The nanobody in this design run covers a patch of the bacterial small ribosomal subunit protein bS18 where short helical stretches meet loops. The surface mixes hydrophobic side chains, acidic groups and exposed backbone. Every structure and change in binding described here comes from a model, and none has been measured in an experiment.

Target sequence: MQKKRKPRKLPPVKTNDPFVKAGTQPTYKQPEELAPYLSDRGKIMPKSRTGLTAKTQRRLAREVKRARHLALLPFVSGQR

Starting nanobody: QVQLVESGGGLVQAGGSLRLSCAVSGRTFSIKIAGWFRQAPGKEREFVATIEWDDDSTLYADSVKGRFTISRDTAKNMVFLQMNSLKIEDTALYYCAVTVLRLNSDGIPRGYIFYWGQGTQVTVSS

This is the structural model for those sequences.
């Protein structure tokens, strides 16, 4: 396989969705699986940073919001 | 890097009381949320109570409202669960849990981690 002349300058992309690999889905019942997807200010990281599939990313967002409502995960800090 | 140590479990008669404690130790973190969960044999682990560290807001599962009280000591990084009017169905392994904001040595936030404790057994007999 021929080597390209110059690699493209692309941002890091995660291509490994651990929920898909495990046959599971994000759930507020397992906050330890959700917390790593929050930024230092508590925002849900964008799909480009998480490397999750679109389906998993939508589920992650919903389950994080549920976890916040139940006081299991923090809301965004510094907002307002 | 963060360790949770639960204590206060044991055997108690129905109608009795127990006080669970959880000591949170380690370096370079800020607790944001603390809570208690429980798991009875053959059942999923379930939410019991949480407390927001900064403003003392609490939330309880319906099954324990009015009987259990969560509290915290911010100076000692401790979380408590006062359990009154205990019922046989309260028998479970009780887990302390925290969501912390990790900090580097300069105090700069490095993201969130959720930690589980090892659990302390509460057994309620008739």
């Amino acid at each position: 396989m021929q080597k390209k002349r110059k690699p493209r300058k692309l941002p890091p992309v995660k291509t490994n969705d651990p929920f898909v690999k495990a046959g599971t889905q994000p759930t507020y019942k397992q906050p330890e699986e959700l917390a790593p997807y929050l930024s230092d200010r508590g925002k849900i990281m964008p799909k480009s940073r998480t490397g999750l599939t679109a389906k998993t990313q939508r589920r992650l967002a919903r389950e994080v919001k549920r976890a916040r409502h139940l006081a299991l995960l923090p809301f965004v800090s510094g907002q307002r | 890097q963060v360790q949770l140590v639960e204590s206060g479990g044991g055997l108690v008669q129905a109608g009795g009381s127990l006080r669970l404690s959880c000591a949170v130790s380690g370096r370079t973190f800020s607790i944001k949320i603390a809570g208690w969960f429980r798991q009875a044999p053959g059942k999923e682990r379930e939410f019991v109570a949480t407390i927001e560290w900064d403003d003392d807001s609490t939330l309880y599962a319906d099954s324990v409202k009015g009987r259990f009280t969560i509290s915290r000591d911010t100076a000692k990084n401790m979380v408590f669960l006062q359990m009154n009017s205990l019922k046989i169905e309260d028998t479970a392994l009780y887990y302390c849990a925290v969501t912390v904001l990790r900090l580097n040595s300069d105090g700069i936030p490095r993201g969130y981690i959720f930690y589980w404790g090892q659990g302390t057994q509460v057994t309620v007999s008739s």

Numbering runs sequentially along each chain, without an antibody numbering scheme. Mutations are always in the nanobody, and each variant is compared with the parent, the best design so far.

## Variant 1: CDR1 and CDR3

Q: What does F29S/I33G/T99G/Y112R do?

A: Predicted affinity decreases sharply, and the model cannot place the nanobody reliably. In the parent, I33 rests against target A71, L73 and P74, T99 hydrogen-bonds to the backbone of target L72, and Y112 covers target L38, S39, D40, G42 and P74. F29 has no stable contact. The glycines remove interface side chains and arginine adds charge, but no single mutation can be blamed.

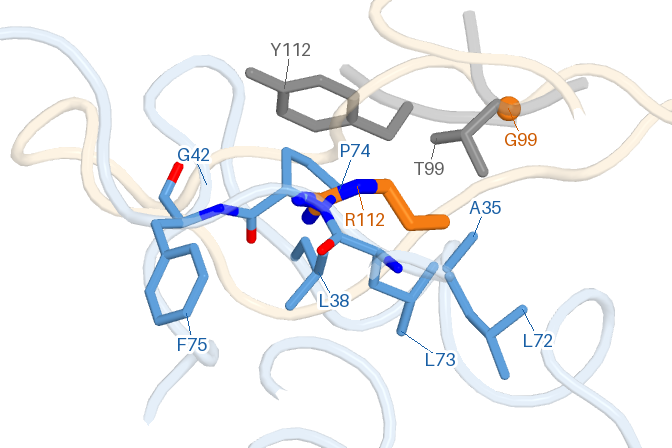
Y112R and T99G, overlaid on the parent's pose near target L38, L72 and P74, with old side chains gray, new ones orange and target residues blue. The close-ups each come from a single predicted structure, whose polar contacts are dashed; the description keeps to bonds found in a majority of the models.

## Variant 2: position 30

Q: How does S30G fare in CDR1?

A: The variant is far less likely to bind, by the model, and has no dependable pose. S30 makes no lasting contact with the target, so contacts do not explain this. Glycine may loosen the loop.

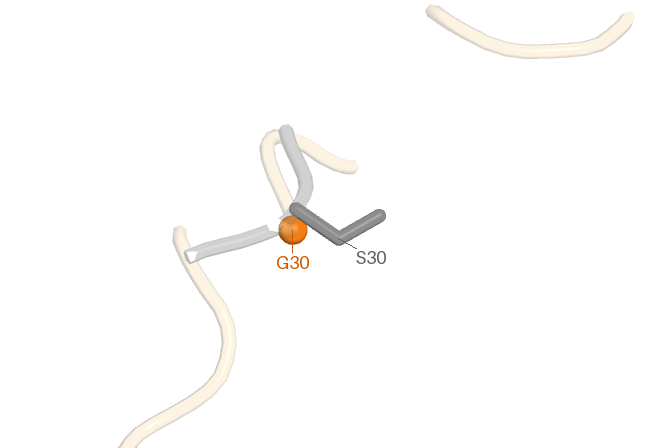
S30G, with no target residue near enough to draw.

## Variant 3: CDR2 and CDR3

Q: What follows from T50D/L59Y/Y112N/F114M?

A: Predicted affinity falls steeply, leaving the pose uncertain. The parent's T50 hydrogen-bonds to the backbone of target L70 and touches A71, its L59 meets target L70, and its F114 lies against target P31 and E32. A charge at 50 and the loss of both CDR3 rings could each contribute.

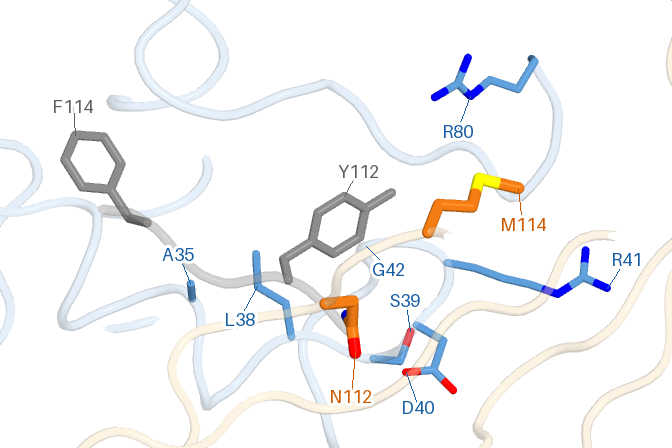
Y112N and F114M beside target A35, L38, S39 and D40.

## Variant 4: positions 59, 101, 112 and 113

Q: What about L59I/L101M/Y112E/I113L?

A: Binding becomes much less likely in the model, with no convincing pose. The parent's L101 touches target D40, while its I113 only grazes target A35. Most of these swaps are conservative, but Y112E would put an acid near target D40, so repulsion is a plausible cause.

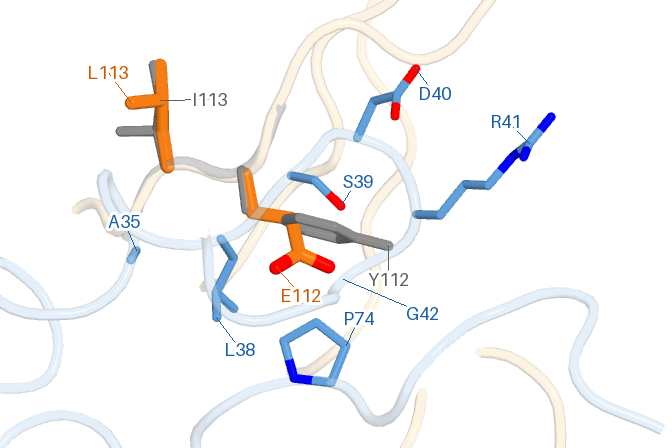
Y112E and I113L overlaid on the parent's pose near target A35, L38 and D40.

## Variant 5: position 33

Q: How does I33A affect binding?

A: Predicted affinity decreases, and the placement becomes unreliable. Alanine is probably too short to replace isoleucine against target A71, L73 and P74 in this parent's pose.

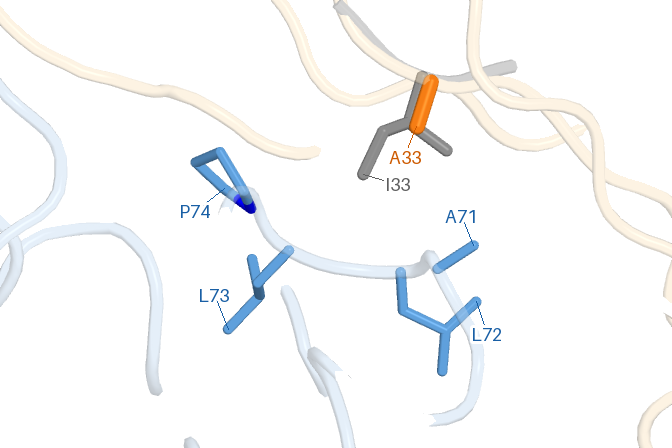
I33A beside target A71, L72, L73 and P74.

## Variant 6: position 113

Q: What does I113G do in CDR3?

A: Predicted affinity holds about steady, and the parent stays. Glycine skims target A35 just as isoleucine does, suggesting that the side chain adds little. Nanobody F114 gains contact with target L72.

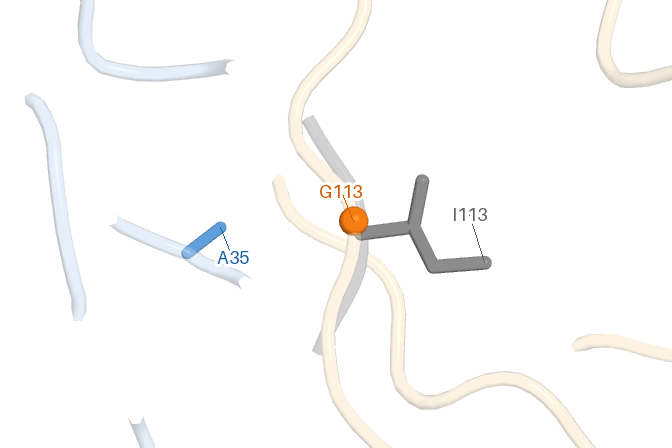
I113G beside target A35.

## Variant 7: positions 56 and 113

Q: And D56G/I113G together?

A: The model finds binding about as likely as before, so neither is kept. Position 56, in CDR2, has no stable target contact either way. Nanobody F114 and W116 gain target L72 and P31 respectively, while nanobody L59 loses target L70.

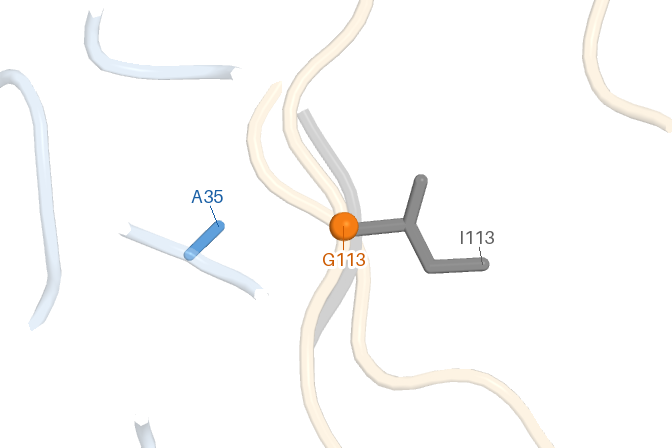
I113G in the double mutant, beside target A35.

## Variant 8: positions 59, 109, 112 and 114

Q: How does L59D/P109Q/Y112V/F114Y fare?

A: Predicted affinity drops heavily, and no pose is trustworthy. Aspartate replaces a hydrophobic partner of target L70, glutamine replaces a rigid CDR3 proline touching target D40, valine shortens position 112, and tyrosine adds a hydroxyl at 114. Their effects cannot be separated.

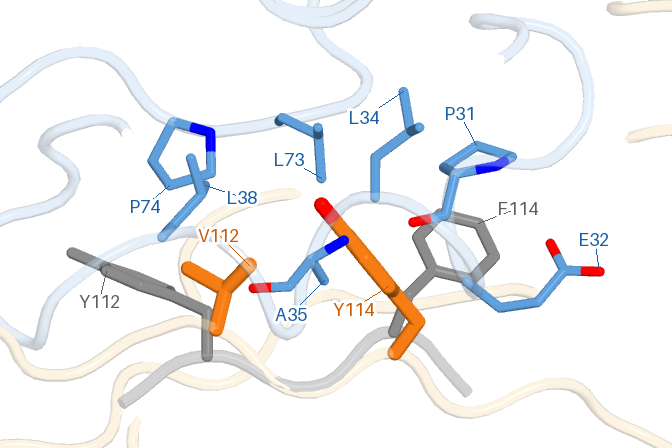
Y112V and F114Y overlaid on the parent's pose near target P31, E32, L38 and P74.

## Variant 9: positions 50, 99, 101 and 109

Q: What comes of T50L/T99S/L101Y/P109T?

A: By the model, this variant is much less likely to bind, and its position is unresolved. Leucine cannot make T50's side-chain hydrogen bond to target L70, and both 101 and 109 change beside target D40. Serine keeps a hydroxyl at 99. Any of these mutations may contribute.

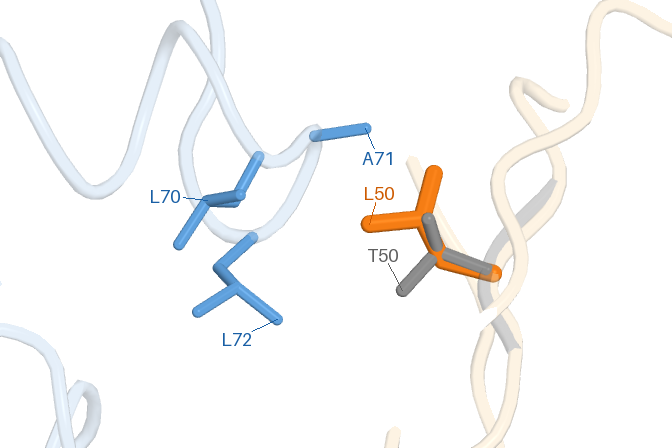
T50L overlaid on the parent's pose beside target L70, A71 and L72.

## Variant 10: positions 33 and 109

Q: What does I33T/P109F do?

A: There is a large decrease in predicted affinity, with no settled pose. Threonine offers less hydrophobic surface to target A71, L73 and P74, while phenylalanine trades proline's rigidity for bulk near target D40. Either could be responsible.

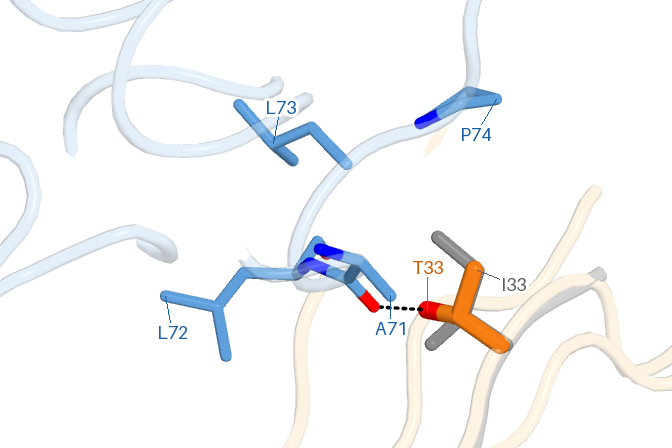
I33T beside target A71, L72, L73 and P74.

## Variant 11: positions 56, 101, 112 and 113

Q: How does D56G/L101V/Y112L/I113G fare?

A: Predicted affinity increases, and this becomes the parent. Like tyrosine, L112 touches target L38, S39, D40 and P74, but it gives up G42, reaches A35 and forms a backbone-to-backbone hydrogen bond with L38. V101 keeps the contact with target D40.

The pose shifts: framework F47 gains target A71 and W116 gains target P31, while nanobody I33 loses target A71 and L73, and T50 loses its close fit with A71. Since D56G/I113G alone is neutral, the gain probably involves L101V or Y112L. Leucine may let the backbones approach while keeping hydrophobic contact.

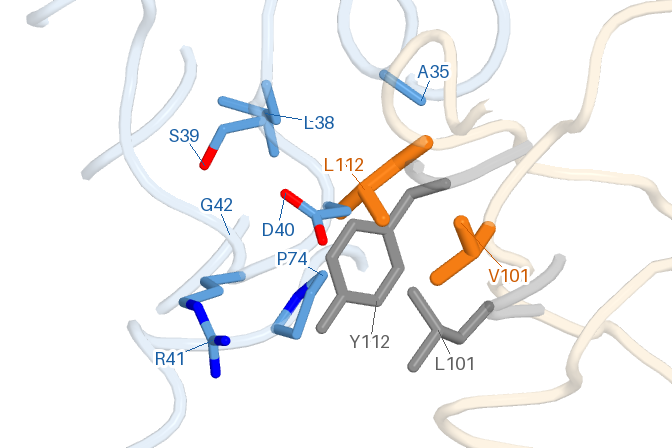
Y112L and L101V near target A35, L38, S39, D40 and P74.

## Variant 12: position 33

Q: What does I33T do on this parent?

A: The nanobody is more likely to bind, by the model, and the mutation is kept. After the shift, I33 rests only against target P74, which threonine just brushes. No new contact explains the gain, though a more polar residue may suit a less buried site. The contrast with variant 10 could reflect the new pose or the absence of P109F.

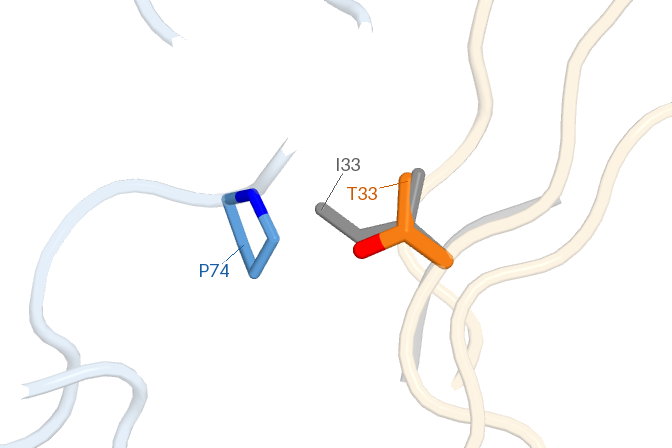
I33T beside target P74.

## Variant 13: positions 99 and 106

Q: What follows from T99V/D106R in CDR3?

A: Predicted affinity rises, and both mutations carry forward. Nanobody T99 now lies against target P74, and valine keeps that contact with a similar shape and no hydroxyl, which may suit the proline ring. Position 106 has no stable contact before or after, and nanobody F114 loses target L73. Neither mutation can be credited alone.

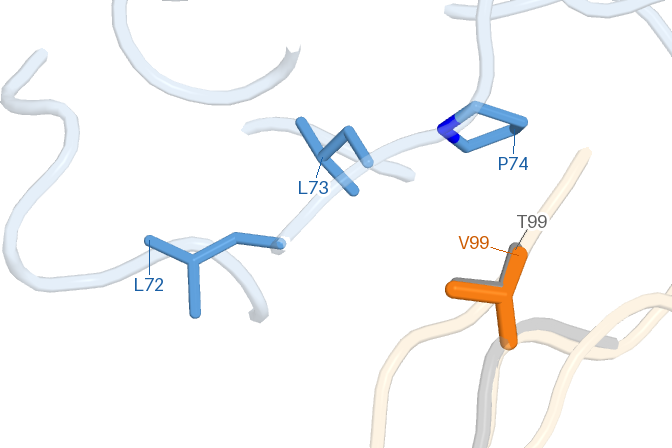
T99V beside target L72, L73 and P74.

## Variant 14: positions 102 and 109

Q: What about R102W/P109Y in CDR3?

A: Predicted affinity decreases greatly. W102 loses arginine's faint contact with target P36. Y109 keeps target D40, adds S39 and hydrogen-bonds to the L38 backbone, and nanobody W116 gains a hydrogen bond to target E32. However, the pose shifts: nanobody V101 loses target D40, and L112 loses target A35 and its backbone bond to L38. The new contacts apparently fail to replace the old.

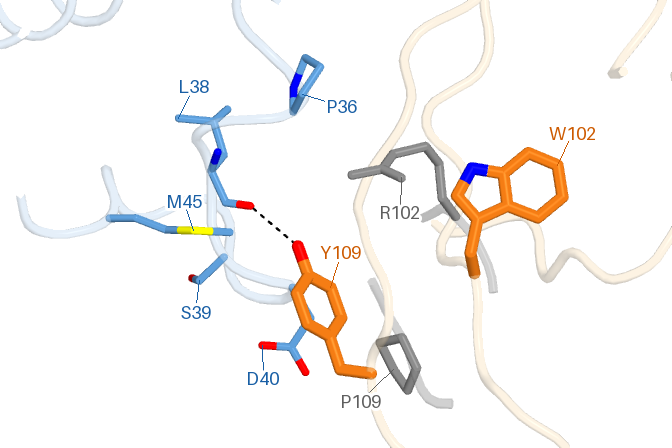
P109Y and R102W near target P36, L38, S39 and D40.

## Variant 15: positions 52, 99, 112 and 113

Q: How does E52R/V99T/L112R/G113V fare?

A: Modelled binding is far less likely, and the pose is indeterminate. E52, in CDR2, has no stable contact. The other mutations restore a hydroxyl beside target P74, put a charge into leucine's site by target L38, and add bulk near target A35. L112R is a reasonable suspect, but it is not isolated.

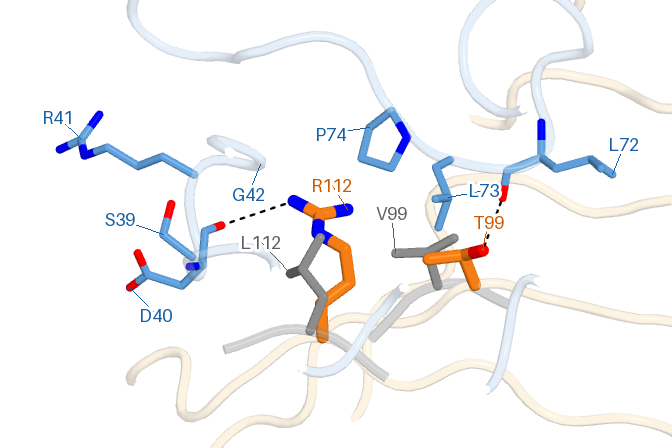
L112R and V99T near target S39, D40, L72 and P74.

## Variant 16: positions 50 and 113

Q: What does T50S/G113Y do?

A: It causes a steep decrease in predicted affinity. S50 loses threonine's light touch on target A71, and Y113 still only grazes target A35. Nanobody L112 loses target P74 and the L38 backbone bond, and nanobody K32 also loses P74. Framework E44 gains a salt bridge to target K29 and W116 a hydrogen bond to target E32, without compensating. Tyrosine may distort the loop next to L112, though T50S could contribute.

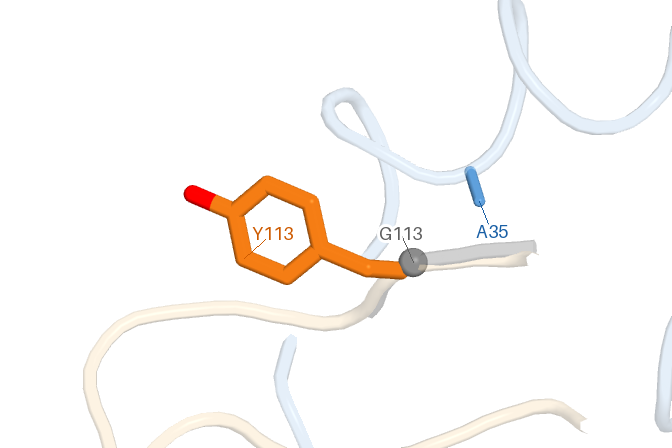
G113Y beside target A35.

## Variant 17: position 114

Q: How does F114L affect binding?

A: The model makes binding much less likely. Leucine still meets target P31 and E32 but misses L72, and nanobody W116 loses target P31. The phenyl ring appears to bridge these two parts of the target.

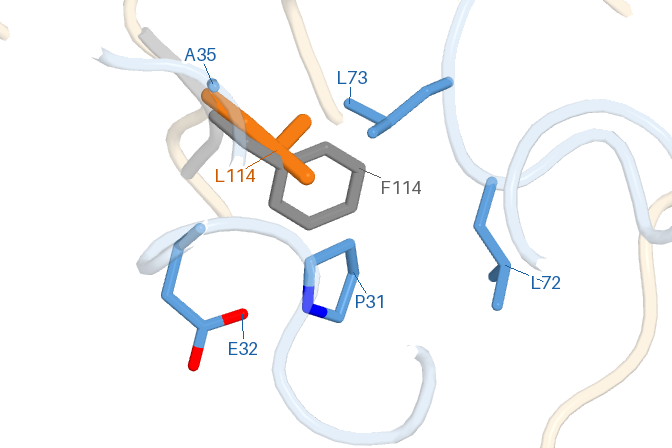
F114L near target P31, E32 and L72.

## What the predictions favor

The best design is variant 13, carrying I33T/D56G/T99V/L101V/D106R/Y112L/I113G. Its predicted affinity is far above that of the start, and its modelled interface is confident.

Final nanobody: QVQLVESGGGLVQAGGSLRLSCAVSGRTFSIKTAGWFRQAPGKEREFVATIEWDDGSTLYADSVKGRFTISRDTAKNMVFLQMNSLKIEDTALYYCAVVVVRLNSRGIPRGLGFYWGQGTQVTVSS

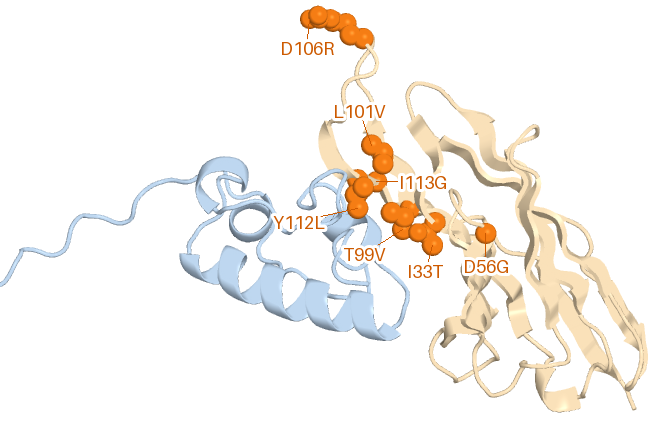
The final complex, with the target pale blue, the nanobody pale orange and side chains that differ from the start as orange spheres.

The predictions favor a largely hydrophobic interface led by CDR3. Leucine at 112 spans target A35, L38 to D40 and P74, with its backbone bonded to L38. Phenylalanine at 114 links target P31 and E32 to L72. Compact V99 meets target P74, while V101 and P109 sit against target D40. Framework F37, F47 and W116 together cover target A71, L72 and P31. In CDR1, K32 touches target P74 and hydrogen-bonds to S77, and threonine suits position 33 in this pose.

The clearest things to avoid are leucine at 114 and, in the starting pose, glycine at 30 or alanine at 33. Charged or small polar residues at 112, replacements for P109 or T50, and tyrosine at 113 also look unfavorable, though each appears only alongside other mutations. In these models, extra polar contacts do not make up for disturbing the fit of L112.